# A nanobody against a GYF domain-containing protein

Our target was a GYF domain-containing protein from candidate division MSBL1.

The target sequence: MREYHVDDRMARWQLKKDRKGKVFSPLTRERIERWIDEGRVEEDYLVWRSGYPAWRKVSETEEFGHLFE

The starting nanobody, numbered sequentially along its chain: QVQLVESGGGLVQPGGSLRLSCAASGFTVNSYDMGWFRQDPGKEREFVAALLRGSDVQAYADSVKGRFTISRDNAKNTLYLQMNNPKPEDTAVYYCARYKGGSLDYGPEEVEYWGQGTQVTVSS

Predicted complex (target, then binder):
């Protein structure tokens, strides 16, 4: 089982509660998924990574949107 | 009984460095969201940094980002604030904080336990 366990090296996400919120970093994709499952991250929270032109609602991203359906 | 005891405050020159420590007892630091705040006389406590439980996920106030670093040492059950390149406006009493937990809203009203504070003075 090798794997996704290079989280610390692949942790490239940032997260904030809303447009004025504190920016939390660094996060792996798997950390965000876990926090969504735990209810710690809600659908209107904002995420960003290199390659996004702007902050996006976590529920509206390809990476995470399916976790809110 | 939960206790947070800050130390390491004192006088520092601009451009120098200082590390604040917060020794915790009565709980495991890595199991709770933790933070640092600071306060000038007559003002509300201002958020400085947060370090989230079970992770290396951090948040910083814009005024200290790139200069200060929050961290923990689980073996010593201690939270740290490394203050690099301090400026006179960083002069304040610094408080260690343990958050209630829950959402990612880490203002002072979300703090469950405060330390006693340690004075940092950045000379001009």

Every structure and every effect on binding here was computed, and none was observed in an experiment.

## CDR2 beside the target's arginines

We began with R53D, in CDR2. This variant's affinity was estimated to be lower than that of the running best, our starting design. The binder's Arg53 had sat near the target's Arg40, positive beside positive, so you might have expected an acid to help. But Asp53 found no steady partner, and over in CDR3, Leu104 traded the target's Leu15 for Arg40.

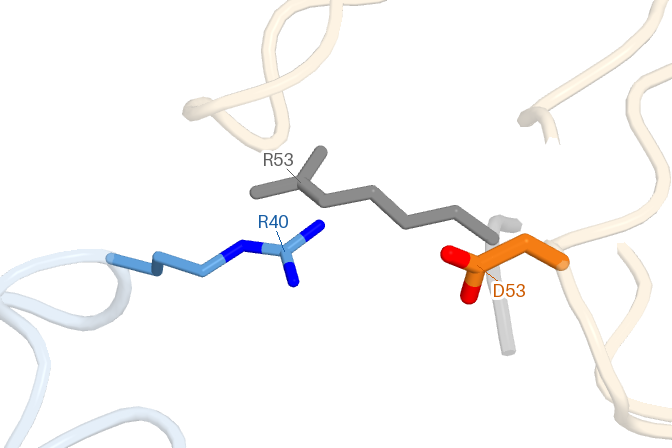
R53D beside the target's Arg40, with the old side chain in gray, the new one in orange and target residues in blue. These views use one predicted model apiece and draw its polar contacts as dashes; the description keeps to bonds found in a majority of the models.

With S55M, also in CDR2, the binder was predicted to bind about as before, and we kept the serine. Ser55 had only grazed the target's helical Arg31, whereas methionine lay against both Arg31 and Trp35. The binder's Leu104 also reached Trp35, but it left Leu15, and the binder's Val57 lost Trp35. The gains and losses may simply have cancelled.

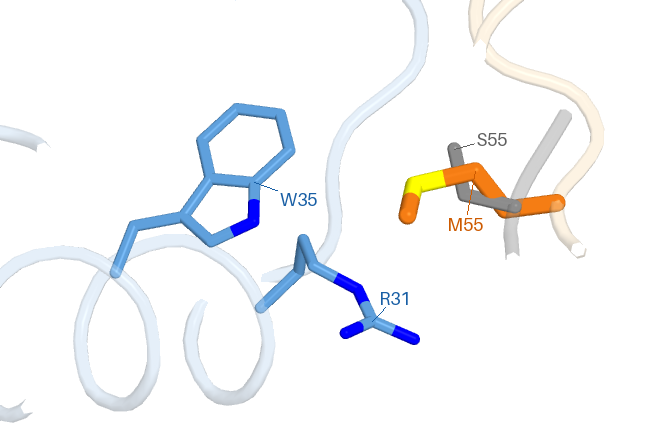
S55M with the target's Arg31 and Trp35.

Against the target, the R53I form was predicted to perform far worse than the running best. Isoleucine removed the like charge near the target's Arg40, yet the model could no longer place the binder reliably. Perhaps a branched, oily side chain suited this polar edge poorly.

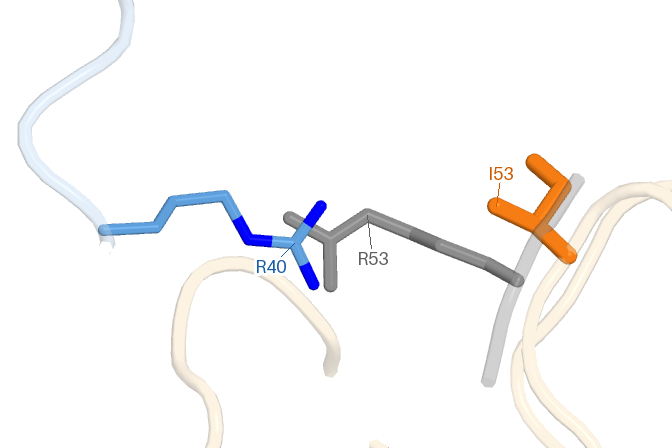
R53I with the target's Arg40.

## Around the target's Phe24 and Ser25

Our next step, Q58E in CDR2, came out as strongly affinity-lowering in the prediction. The binder's Gln58 had made a backbone-to-backbone hydrogen bond with Ser25, in a target loop. Glutamate could in principle make the same bond, but no dependable complex emerged. I would suspect the added charge, though the contacts did not establish that.

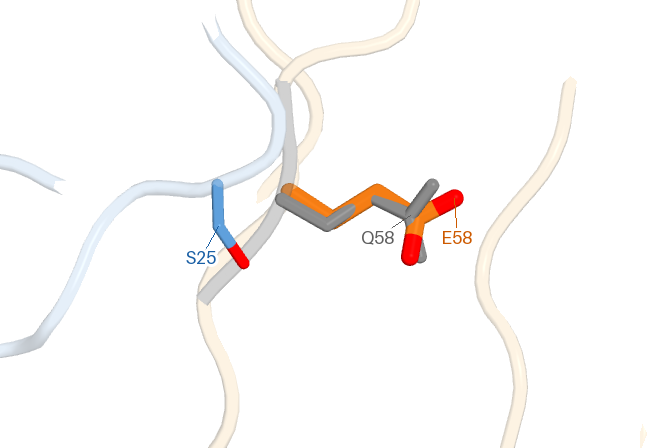
Q58E with the target's Ser25.

Here is what L104D, in CDR3, did to this binder: it lowered predicted affinity sharply. Leu104 had nestled against the target's Leu15, Phe24 and Tyr45, and with aspartate the binding mode became uncertain. Burying a carboxylate among such groups means stripping away its water, a likely reason for the loss.

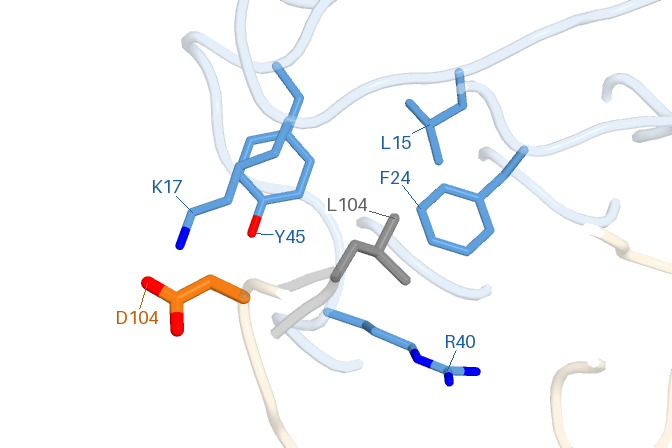
L104D laid onto the earlier design's pose, with the target's Leu15, Lys17, Phe24, Arg40 and Tyr45.

## The edge near the target's Arg31 and Trp35

In the S55E variant, the modelled interaction was weakened. Where the binder's serine had hardly reached the target's Arg31, glutamate rested on it and formed a salt bridge. The binder's Leu104 again moved from Leu15 to Trp35. An exposed salt bridge often earns little in water, and neither larger residue at position 55 had turned extra contact into a predicted gain.

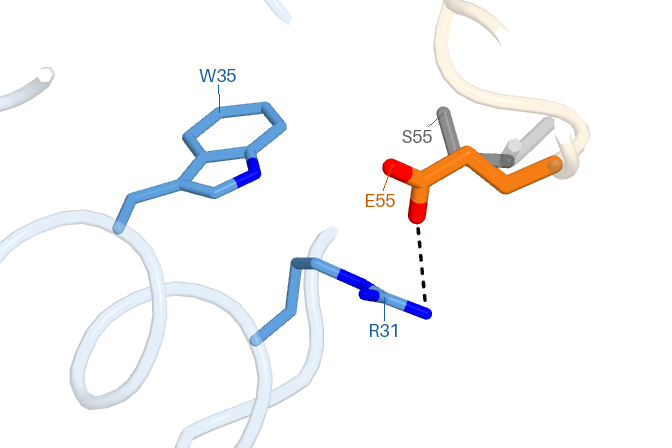
S55E with the target's Arg31 and Trp35.

For R53Y, affinity was estimated to be lower than that of the running best. In place of the arginine's apparent repulsion, tyrosine lay against the target's Arg40 and hydrogen-bonded to its Trp35 and Glu38. So why did aspartate, isoleucine and tyrosine all fall short? The contacts did not say, although Arg53 may have supported the shape or charge balance of CDR2.

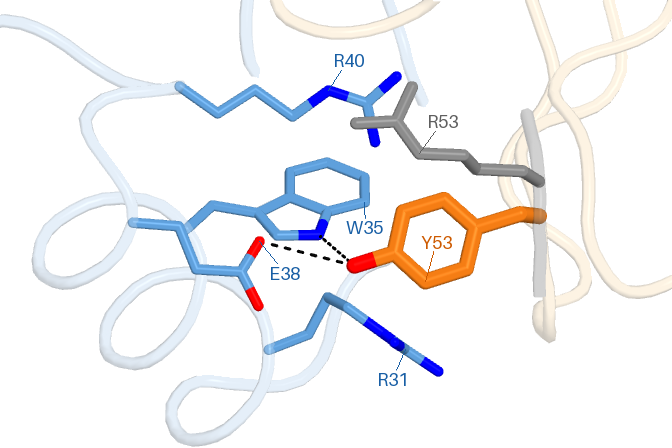
R53Y with the target's Arg31, Trp35, Glu38 and Arg40.

## The patch formed by the target's Phe24 and Trp35

With A59I, in CDR2, the binder was expected to bind much less readily. The small methyl group of Ala59 had sat against the target's Phe24, and the isoleucine variant gave no trustworthy arrangement. There was probably too little room for a bulkier side chain.

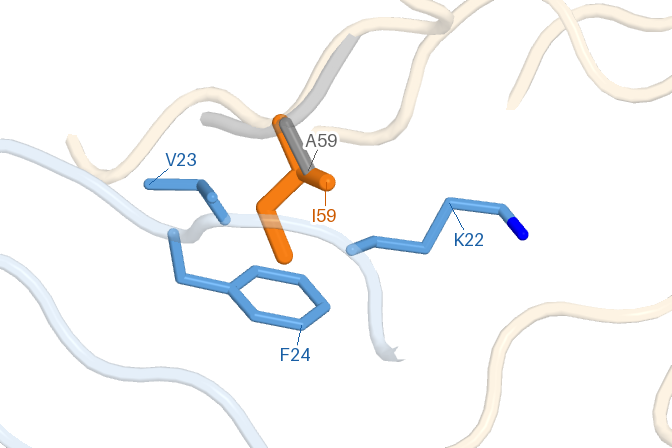
A59I laid onto the earlier design's pose, with the target's Lys22, Val23 and Phe24.

The V57I form, another CDR2 replacement, was predicted to perform better than the running best. Valine had touched the target's Phe24, Ser25, Leu27 and Trp35. Isoleucine, longer by a carbon, gave up Ser25, kept the rest and reached Arg31, plausibly filling the space between loop and helix more fully.

The surroundings shifted too. The binder's Leu104 exchanged the target's Leu15 and Tyr45 for Trp35 and Arg40, its Asp105 gained a backbone hydrogen bond to Lys22, and its CDR1 residue Asp33 lost a salt bridge with Arg40. We carried V57I forward as the new running best.

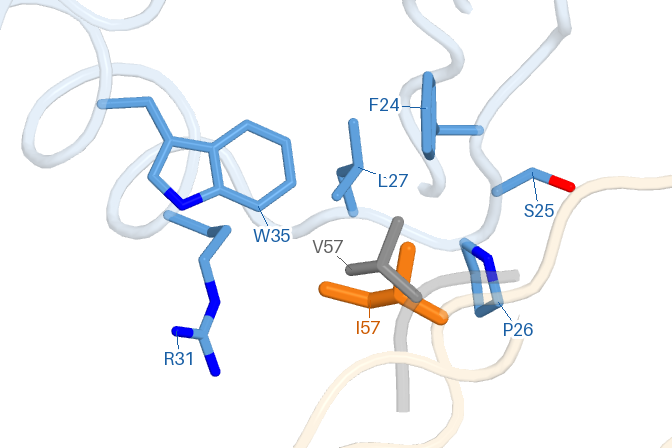
V57I with the target's Phe24, Ser25, Pro26, Leu27, Arg31 and Trp35.

On that background, D105S in CDR3 was computed to be strongly affinity-lowering. The binder's Asp105 had formed a salt bridge with the target's Lys17, alongside that backbone bond to Lys22. With serine, the model settled on no convincing complex. The lost negative charge had probably helped hold CDR3 against these lysines.

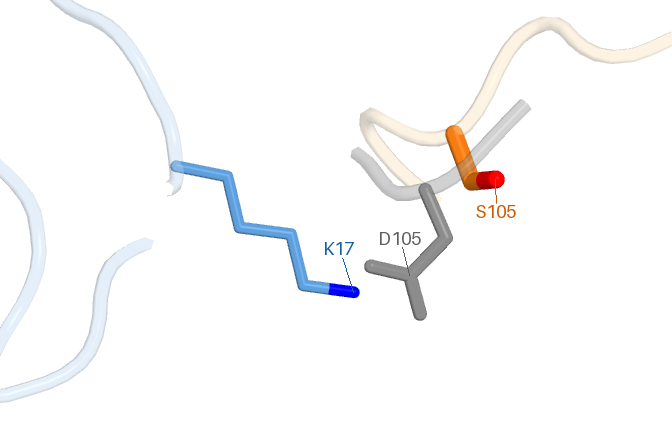
D105S with the target's Lys17.

And what did L52I do? This CDR2 replacement lowered predicted affinity. Isoleucine met the target's Phe24 and Trp35 just as leucine had, but the bond between the binder's Asp105 and the target's Lys22 disappeared. Branching closer to the backbone may have nudged the fit, even though the side chain was equally hydrophobic.

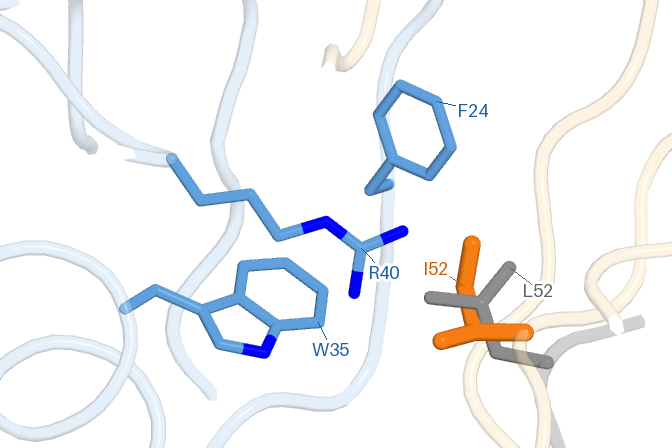
L52I with the target's Phe24, Trp35 and Arg40.

## The CDR2 rim

In the G54L variant, the modelled interaction was preserved. The binder's Gly54 had made a backbone hydrogen bond to the target's Arg31 in the starting design, but in the running best it merely brushed that residue, and leucine did no more. The added bulk seemed to have nothing to rest on, and we kept glycine.

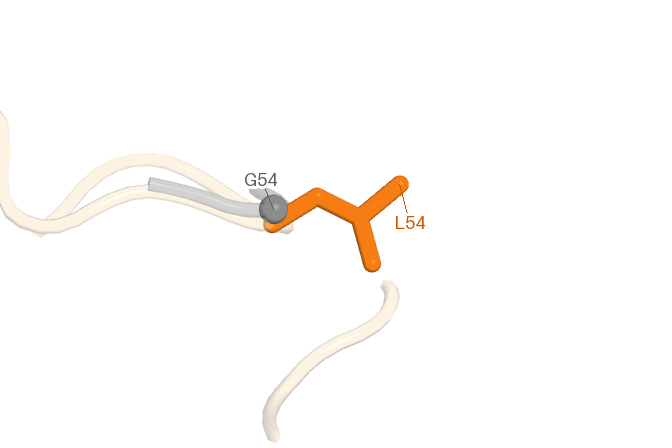
G54L, with no target residue close enough to be drawn.

The Q58Y variant's affinity was estimated to be close to that of the running best. Tyrosine retained the backbone bond to the target's Ser25 and laid its ring against Ser25 and Pro26, while the binder's Asp56 lost its contact with Pro26. That looked like an even trade, so glutamine stayed. Set beside Q58E, it suggested that this position tolerated size more easily than negative charge.

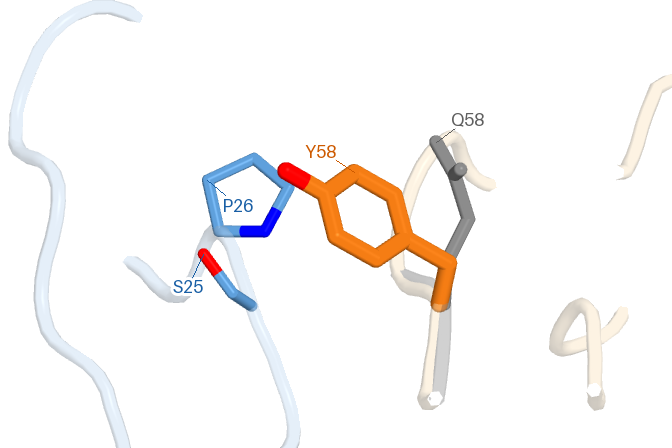
Q58Y with the target's Ser25 and Pro26.

## CDR3 and CDR2 along the target's Lys22 to Pro26 loop

With Y106F, in CDR3, the binder was predicted to bind much less readily. Both rings rested on the target's Lys22 and Phe24, but the binder's Asp56 lost Pro26 and its Asp105 lost the bond to Lys22. The tyrosine hydroxyl may have helped to orient the loop. Tyr106 had hydrogen-bonded to the target's Arg40 in the starting design, though not steadily in the running best, so the size of this drop was not fully explained.

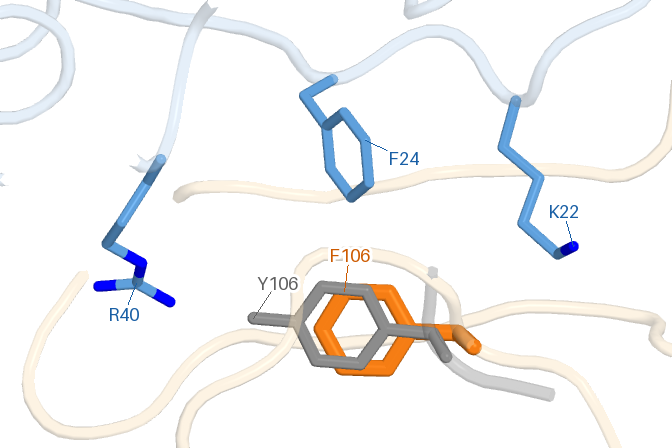
Y106F with the target's Lys22, Phe24 and Arg40.

The D56Y form, in CDR2, was predicted to perform worse than the running best. The binder's Asp56 had sat against the target's Pro26, while tyrosine only skimmed Ser25 and Pro26. Aromatic rings often stack well on proline, but this one apparently could not adopt the angle to do so.

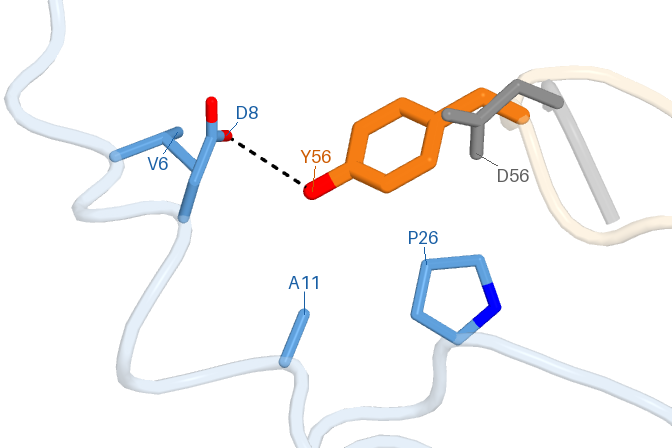
D56Y with the target's Val6, Asp8, Ala11 and Pro26.

L52P, again in CDR2, was classed as strongly affinity-lowering by the prediction. Leucine had spanned the target's Phe24 and Trp35, and the proline variant could not be positioned with confidence. Proline has less reach and constrains the backbone. Together with L52I, this suggested that the site depended on leucine's particular shape.

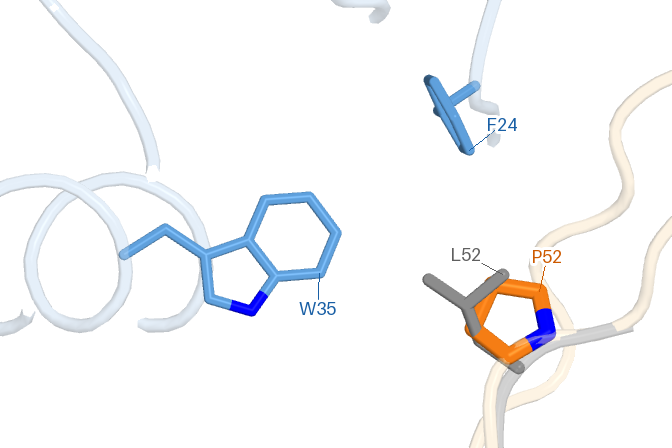
L52P laid onto the earlier design's pose, with the target's Phe24 and Trp35.

Here is what E110D, in CDR3, did: it raised predicted affinity, and we kept it. Neither glutamate nor the shorter aspartate made steady contact with the target, so the contacts did not explain the gain. An indirect effect on the shape of CDR3 was possible, but that is a guess.

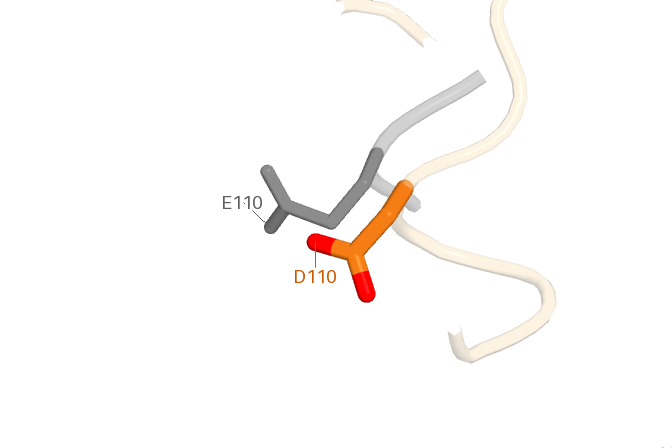
E110D, with no target residue close enough to be drawn.

## What this target wants from a binder

The best design overall carried V57I and E110D. It was predicted to bind far better than the starting nanobody, with moderate confidence in the modelled interface.

Its sequence: QVQLVESGGGLVQPGGSLRLSCAASGFTVNSYDMGWFRQDPGKEREFVAALLRGSDIQAYADSVKGRFTISRDNAKNTLYLQMNNPKPEDTAVYYCARYKGGSLDYGPEDVEYWGQGTQVTVSS

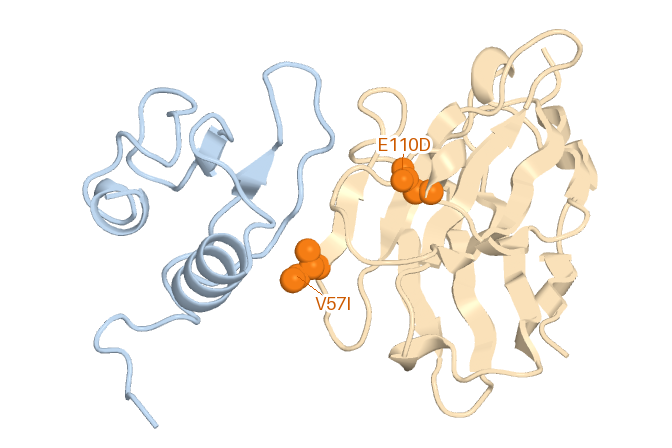
The final complex, with the target in pale blue, the binder in pale orange and the side chains that differ from the start as orange spheres.

So what should you take away? The predictions favored a closely fitted hydrophobic surface around the target's Phe24 and Trp35. On the binder, that meant leucine at 52, isoleucine at 57, a small alanine at 59, a nonpolar leucine at 104 and tyrosine, hydroxyl included, at 106.

Around that core, they favored the binder's Asp105 facing the target's Lys17 and Lys22, a compact Asp56 against Pro26, and a neutral residue at 58, whose backbone paired with Ser25. The binder's framework Phe47 also rested on Lys22, though we never varied it. Arginine remained the preferred residue at 53, and aspartate was preferred to glutamate at 110, both for reasons the contacts did not reveal.

The predictions argued against acids at binder positions 53, 55, 58 and 104, removing the charge at 105, adding bulk at 56 or 59, and reshaping the side chain at 52. Larger neutral residues at 54, 55 and 58 were tolerated without benefit. A new salt bridge or hydrogen bond at the edge was not enough to raise predicted affinity, so the first thing to look after is the fit around the target's Phe24 and Trp35.